# Reading substitutions in a nanobody against an RNase P protein

The target, the ribonuclease P protein component from a Cloacimonadota bacterium, posed a mixed chemical problem. Its site set hydrophobic side chains on a helix and neighboring strands among lysines and arginines. A binder had to cover greasy surface while leaving those charges either solvated or paired.

Target sequence: MEEKSLQEEERRGGRNLLSLRKVNKIRKNSDFKEIFRSGKRKTGKNLTIIFIEKKGFKFGITFKKGVKSAVKRNRTKRRLTEIIRMRKELMKKDIHIVTHLSKTAIDLSFDELSGEFNHLLKDANIIE

Starting nanobody (VHH): EVQLVESGGGLVQAGGSLRLSCVASGIDIEDHIMAWYRQPPGNERDWVATIFDDLKFYADSVKGRFTVSRDNAKNTLYLQMNSLEPEDTATYYCWDQNHRIWGQGTLVTVSS

Folding the sequences together gives this model.
């Protein structure tokens, strides 16, 4: 079985989001506002993370203007949510983080997306 | 040397409009989180607006009246202020969140 086939099954929800609850998602514009107003950022080739140290774990996913395909946005959001779920226990407990995705991010493989995300987390001292 | 220089402040009557500019030098602000703050006379600086890429956020007191924008080719941050009220009287500061630097400020006075 090819590595990409395993990634596709994980993407399609072969792995449940049991460790991420809807209370961990940033839903309101006011919550995004606080992170962007006060947050630190680390920028990679295809992703930028913006984050603050604040009680609890919250995550959000945003797209650069011009990413128009709802199918691709939703697929990438699902993939990144799964990557976050896989890393949550290694991340700082009290952090609110937004990942901002470029147009090119929606064409990344799962491994490329995961690798860049992990690199940014390490660079930001959010893991390890 | 990195600098932010604000301009466009002045005296305006209530209901009027002003457009503030913040020209950055020594850095490229395209991918930065940039903000406007204001300091009313005798008070602390208050957050006004933040822009990152095309994402824009506003303090409740200015939402609907103020618009933050950026011209990357001119390396310039803007604040369009409409329907000005005397309570908007303040020195307005440009903030680069990435470099943690302030401009010198530009005074806006709104008369009744």
């Amino acid at each position: 079985m090819e590595e990409k086939s395993l990634q596709e099954e994980e993407r399609r929800g072969g792995r449940n989001l049991l460790s991420l609850r809807k209370v961990n998602k940033i839903r309101k514009n006011s919550d995004f506002k606080e992170i962007f107003r006060s947050g630190k950022r680390k920028t990679g080739k295809n992703l930028t993370i913006i984050f603050i140290e604040k009680k609890g774990f919250k995550f959000g996913i945003t797209f650069k203007k011009g990413v128009k395909s709802a199918v691709k946005r939703n697929r990438t959001k699902r993939r990144l949510t799964e990557i976050i779920r896989m890393r949550k226990e290694l991340m700082k407990k009290d952090i609110h983080i937004v990942t901002h995705l470029s147009k090119t991010a929606i064409d990344l493989s799962f491994d490329e997306l995961s690798g860049e995300f992990n690199h940014l987390l390490k660079d930001a001292n959010i893991i390890e | 040397e990195v600098q932010l220089v604000e301009s466009g402040g002045g005296l305006v009557q209530a209901g009027g409009s002003l457009r503030l500019s913040c020209v950055a030098s020594g850095i490229d602000i395209e991918d930065h989180i940039m903000a406007w703050y204001r300091q009313p006379p005798g008070n602390e600086r208050d957050w006004v607006a933040t822009i990152f890429d095309d994402l824009k956020f506003y303090a409740d007191s200015v939402k609907g009246r103020f618009t933050v924008s950026r011209d990357n080719a001119k390396n310039t941050l803007y604040l369009q202020m409409n329907s000005l009220e005397p309570e908007d009287t303040a020195t307005y500061y440009c903030w680069d969140q990435n470099h943690r630097i302030w401009g010198q400020g530009t005074l806006v006075t709104v008369s009744s």

All structures and binding effects here came from calculation, not experiment. Numbering runs sequentially along each chain rather than by an antibody scheme. Each design was built from the incumbent, the best design up to that point, and compared with it.

## 1. Y58W

Y58W, in CDR2, left predicted binding about the same. Both tyrosine and tryptophan hydrogen-bonded to target K33 through their backbone, so the exchange of rings probably mattered little. The starting design remained the incumbent.

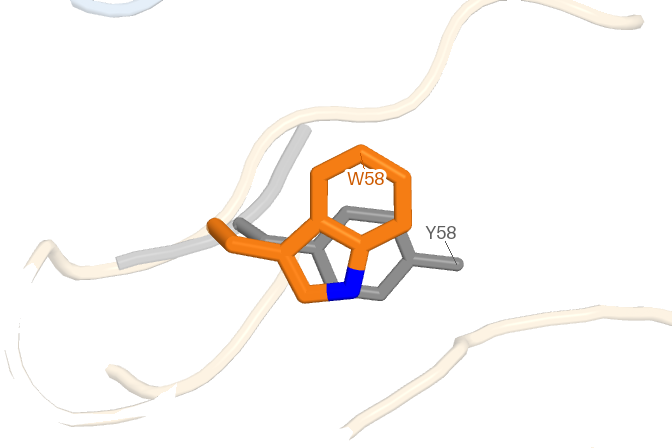
Y58W, with no target residue near enough to draw; close-ups show old side chains in gray, new ones in orange and target residues in blue. Throughout, dashed lines are the polar contacts of just the one model drawn; the discussion ignores those that don't recur across predictions.

## 2. F52G

F52G made predicted binding far weaker. The CDR2 phenylalanine had rested against target F36 and H100, and with glycine no reliable pose emerged. Removing the ring presumably left a gap over those residues and may also have loosened the loop. F52 stayed.

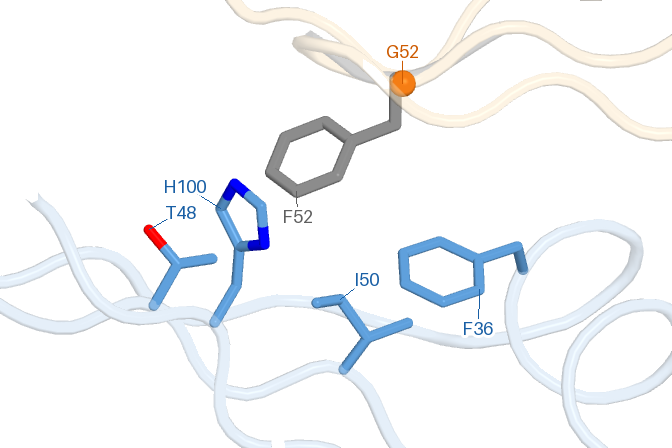
F52G overlaid on the earlier pose, with target F36, T48, I50 and H100.

## 3. H32E+F52Y

With H32E+F52Y, predicted affinity was higher. In CDR1, H32 had made no steady contact, whereas E32 formed a salt bridge with target R41. Y52 kept the aromatic contacts with target F36 and H100 and also reached I50. Elsewhere, binder D53 came against target H100, while binder N98 lost its hydrogen bond to R41.

Pairing the arginine and preserving the ring both made chemical sense, but neither substitution was tested alone. Both passed into the new incumbent.

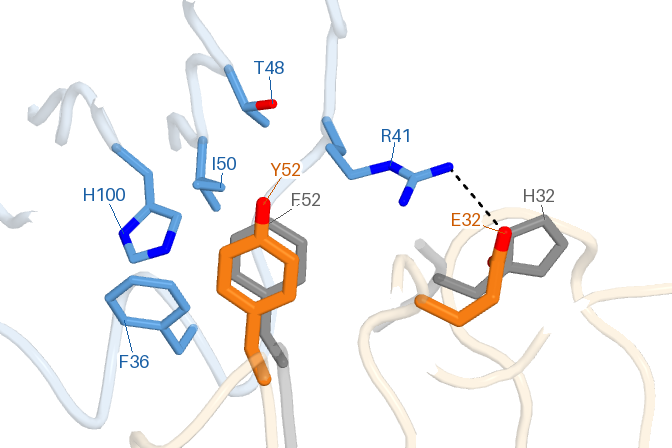
H32E+F52Y beside target F36, R41, T48, I50 and H100.

## 4. D28T

D28T was computed to be favorable. Neither aspartate nor threonine touched the target steadily from this CDR1 position, so the contacts did not explain the gain. An effect on loop shape was one possibility. T28 was carried forward.

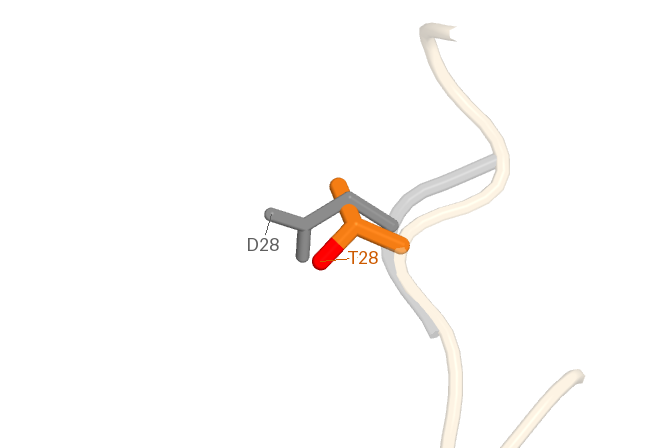
D28T, with no target residue close enough to show.

## 5. D53N+F57I

Predicted binding was much weaker for D53N+F57I, and the complex could not be modelled with confidence. In the incumbent's CDR2, D53 had formed a salt bridge with target K64 and hydrogen bonds with H100 and the K65 backbone. F57 had lain along the target helix, against N29, F32, K33 and F36.

Asparagine removed the charge, and isoleucine replaced a flat ring with a smaller, branched group. Either could have been responsible, and neither was kept.

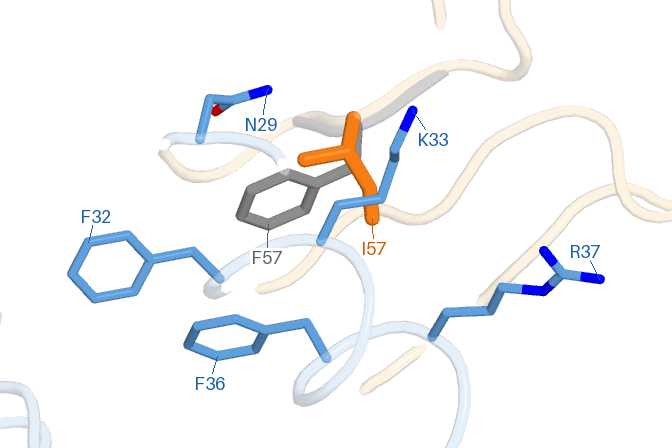
F57I placed on the earlier pose, near target N29, F32, K33, F36 and R37.

## 6. N98Q

N98Q left predicted affinity essentially unchanged. The longer CDR3 amide leaned on target R41 as asparagine had, apparently gaining nothing from its extra reach. The incumbent kept N98.

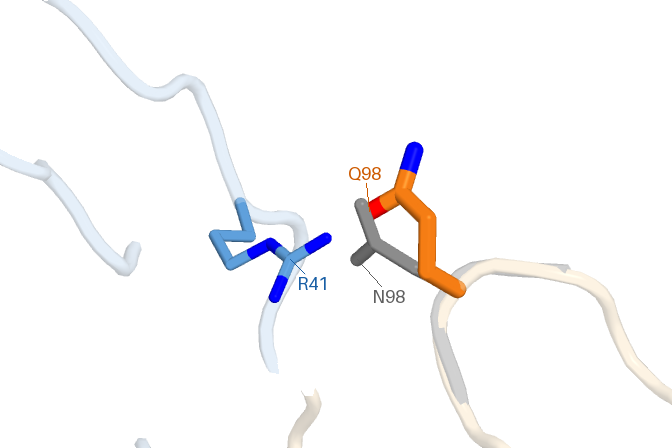
N98Q next to target R41.

## 7. Q97K

Q97K weakened predicted binding. From CDR3, Q97 had hydrogen-bonded to the target backbone at F36 and G39 while touching S38. Lysine bonded to the backbone at R37 and G39 instead and touched S38 and G39. Binder E30 also gained a salt bridge with target K64.

These new contacts did not compensate. A neutral amide may have suited the end of this helix better than another positive charge on an already basic surface. Q97 was retained.

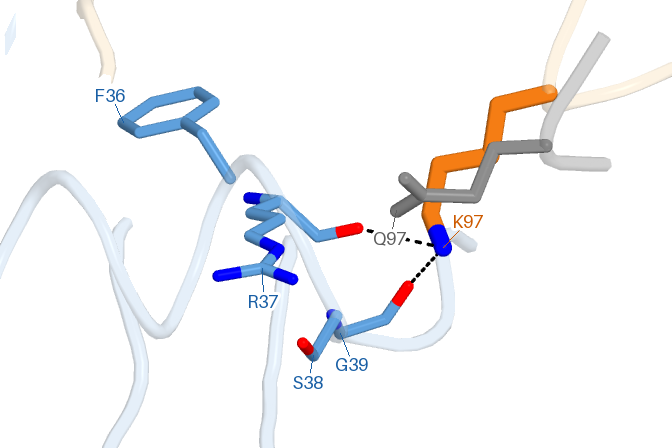
Q97K with target F36, R37, S38 and G39.

## 8. D31S+Y52L+Q97E

The combination D31S+Y52L+Q97E was computed to be strongly unfavorable and gave no dependable pose. D31, in CDR1, had paired with target K64 and used its backbone to hydrogen-bond to R41; serine lacked the charge for that pairing. Leucine removed the ring facing target F36 and H100. Glutamate, unlike Q97, could not donate side-chain hydrogen bonds to backbone carbonyls.

The blame could not be divided among these plausible costs, and the incumbent stood.

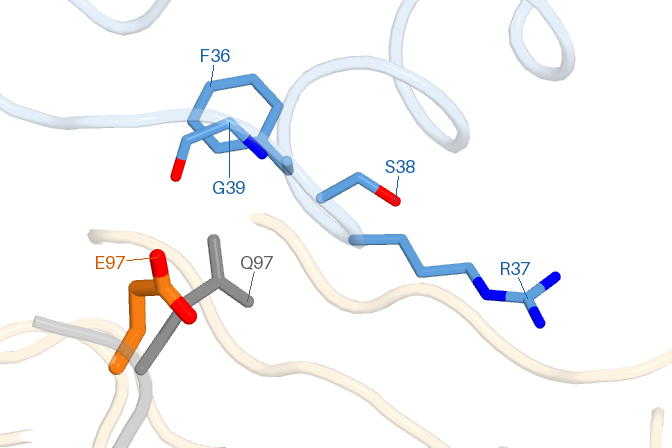
Q97E superimposed on the earlier pose, with target F36, R37, S38 and G39.

## 9. F57S

Predicted affinity was far lower with F57S alone, and the binder's placement became uncertain. A small, polar serine could hardly replace the ring's coverage of target N29, F32, K33 and F36. This suggested that F57 was a hydrophobic anchor, and it stayed in place.

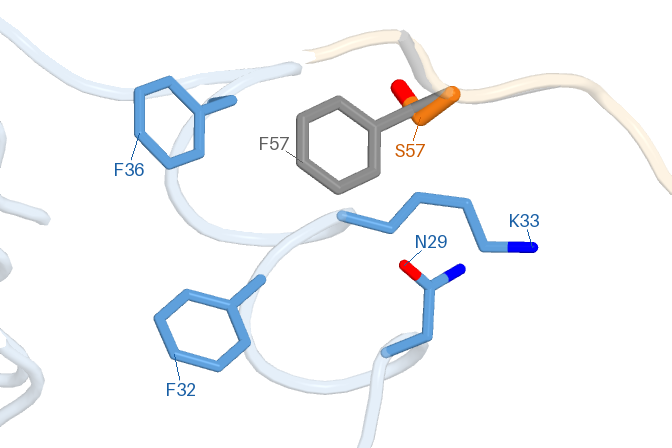
F57S laid over the earlier pose, beside target N29, F32, K33 and F36.

## 10. F57Y+Y58L

F57Y+Y58L gave much weaker predicted binding. Y57 still met target N29, F32, K33 and F36, and L58 kept the backbone hydrogen bond to K33, so the contacts offered no explanation. The added hydroxyl might have been poorly accommodated, or position 58 might have needed an aromatic ring to support the loop. The pair was discarded.

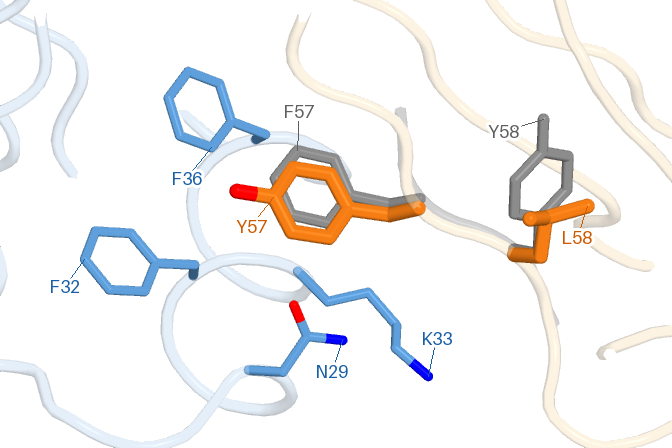
F57Y+Y58L alongside target N29, F32, K33 and F36.

## 11. T50K+F57M+N98D

For T50K+F57M+N98D, predicted affinity was sharply lower, with no convincing bound arrangement. T50, in CDR2, had only grazed target F36 and R37, and lysine would have brought bulk and like charge near that arginine. Methionine gave up the rigid F57 ring on the helix.

Aspartate at 98 might have complemented target R41, which N98 had touched, but any benefit was impossible to see in this company. None of these substitutions was kept.

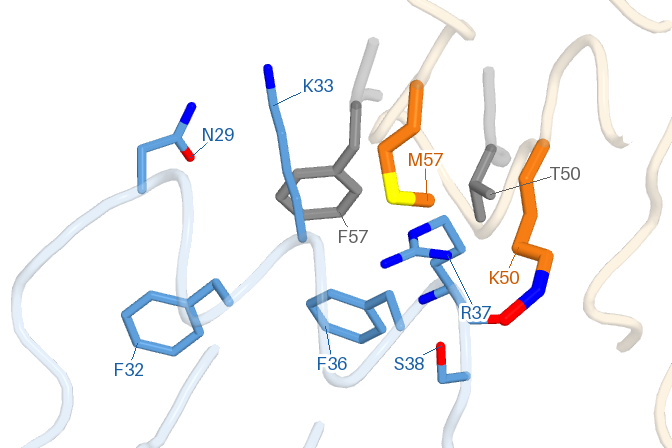
T50K and F57M mapped onto the earlier pose, with target N29, F32, K33, F36, R37 and S38.

## 12. D53E

D53E was computed to be highly unfavorable. Glutamate still touched target K64 and H100 and hydrogen-bonded to H100, but it lost the K64 salt bridge and the hydrogen bond to the K65 backbone. Since the charge was unchanged, the extra methylene had probably moved the carboxylate out of register with its partners. The incumbent kept D53.

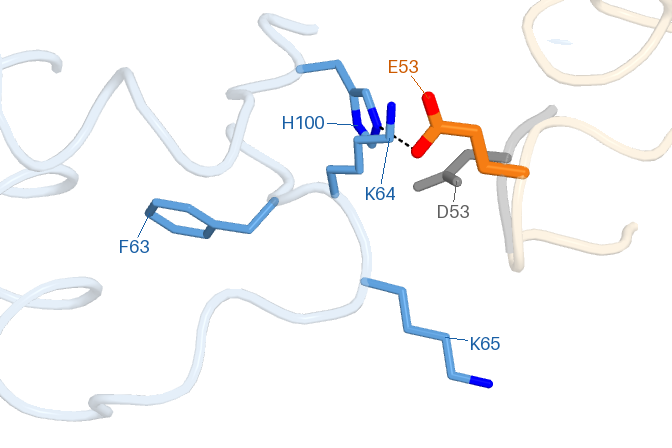
D53E among target F63, K64, K65 and H100.

## 13. Y52L+D54T

Y52L+D54T left predicted binding far weaker, and no pose could be trusted. Leucine again replaced the ring against target F36 and H100, while threonine removed a CDR2 acid that had rested against target K65. The result fitted a need for an aromatic at 52, although D54T could also have contributed. Both were dropped.

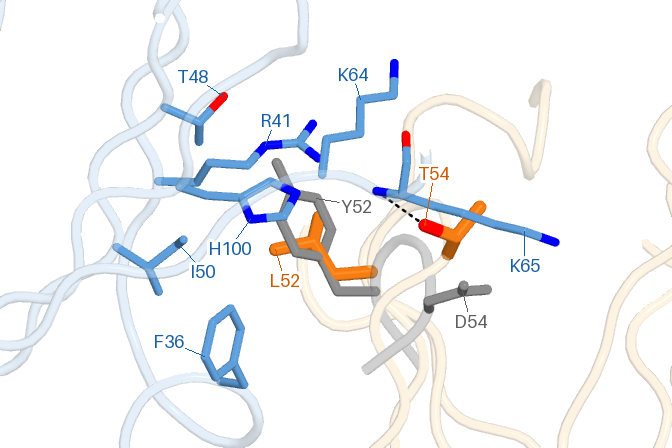
Y52L+D54T set on the earlier pose, with target F36, R41, T48, I50, K64, K65 and H100.

## 14. N98Q+H99R+R100K

Predicted binding was stronger with N98Q+H99R+R100K, all in CDR3. Where N98 had simply touched target R41, Q98 hydrogen-bonded to its backbone. Binder H99 had made no steady contact, and R99 put a like charge near R41, normally a liability. Binder position 100 had no steady contact before or after.

N98Q alone had made little difference, so the gain seemed to need at least one neighboring substitution, perhaps to reposition the loop. This design became the incumbent.

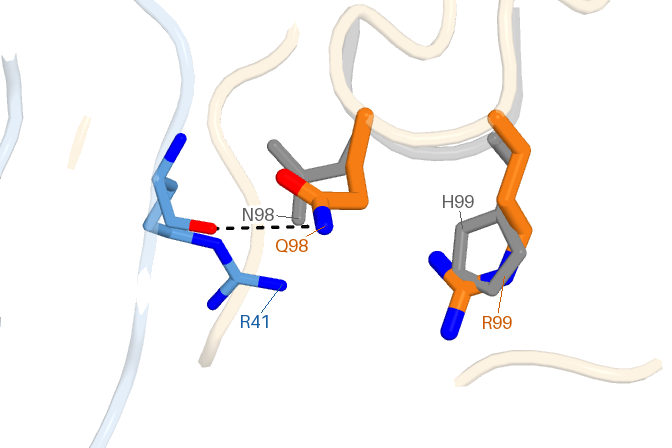
N98Q and H99R near target R41.

## 15. I33L+L55E

I33L+L55E lowered predicted affinity greatly and yielded no well-defined complex. I33, in CDR1, had fitted against target R41 and I50, and L55, in CDR2, against F36 and T62. Putting a carboxylate on that largely nonpolar patch looked costly, but the altered branching at 33 could not be excluded. The incumbent was unchanged.

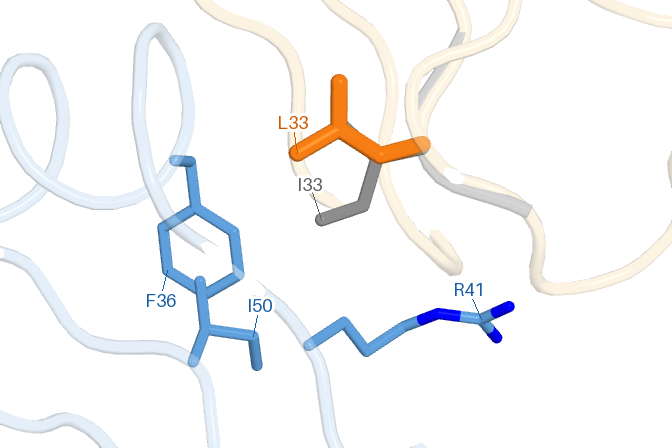
I33L overlaid on the earlier pose, with target F36, R41 and I50.

## 16. Y52D

With Y52D, predicted binding was much weaker, and the binder found no credible placement. Aspartate offered a short, charged group where tyrosine had covered target F36 and H100. Even on this basic protein, an acid apparently could not stand in for the ring. Y52 remained.

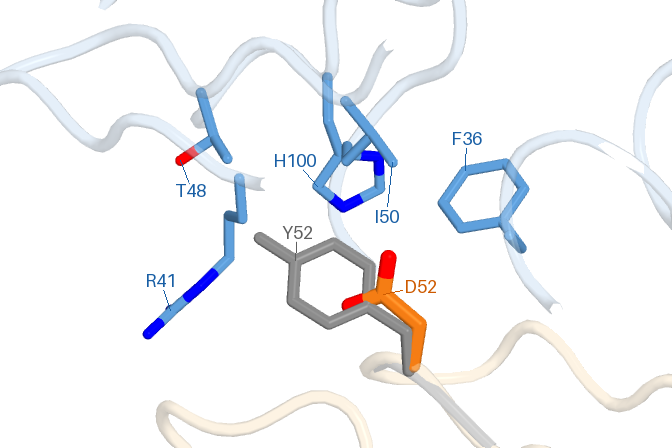
Y52D shown on the earlier pose, with target F36, R41, T48, I50 and H100.

## What the predictions favored

The best overall was design 14, which differed from the start by D28T+H32E+F52Y+N98Q+H99R+R100K. Its predicted binding was far stronger than the starting nanobody's, and its interface was modelled with confidence.

Final sequence: EVQLVESGGGLVQAGGSLRLSCVASGITIEDEIMAWYRQPPGNERDWVATIYDDLKFYADSVKGRFTVSRDNAKNTLYLQMNSLEPEDTATYYCWDQQRKIWGQGTLVTVSS

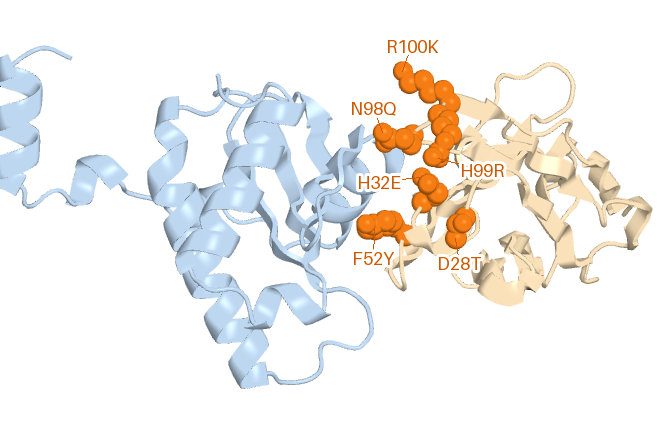
The final complex, with the target pale blue, the binder pale orange and side chains that differ from the start as orange spheres.

The predictions favored a hydrophobic center around target F36, with an aromatic at binder position 52 and phenylalanine at 57. Binder L55 and I33 extended this patch, although they were only changed together.

Around that center, the models favored well-placed polar groups: the short acid D53 at target K64, K65 and H100, and the neutral amide Q97 at the helix end. Binder E32 and Q98 engaged target R41, though each was adopted with other substitutions. In the framework, W47 against target K33 and R37, and D60 paired with K33, were present but never varied. T28 helped without a steady contact.

The changes to avoid, by these predictions, were small or charged residues at 52, loss of the phenylalanine at 57, a longer acid at 53 and lysine at 97. Net charge was a poor guide, since an acid at 52 was unfavorable while R99 was tolerated near a target arginine. The modelled site favored rings over its hydrophobic patch, and acids where their length and position let them meet a partner.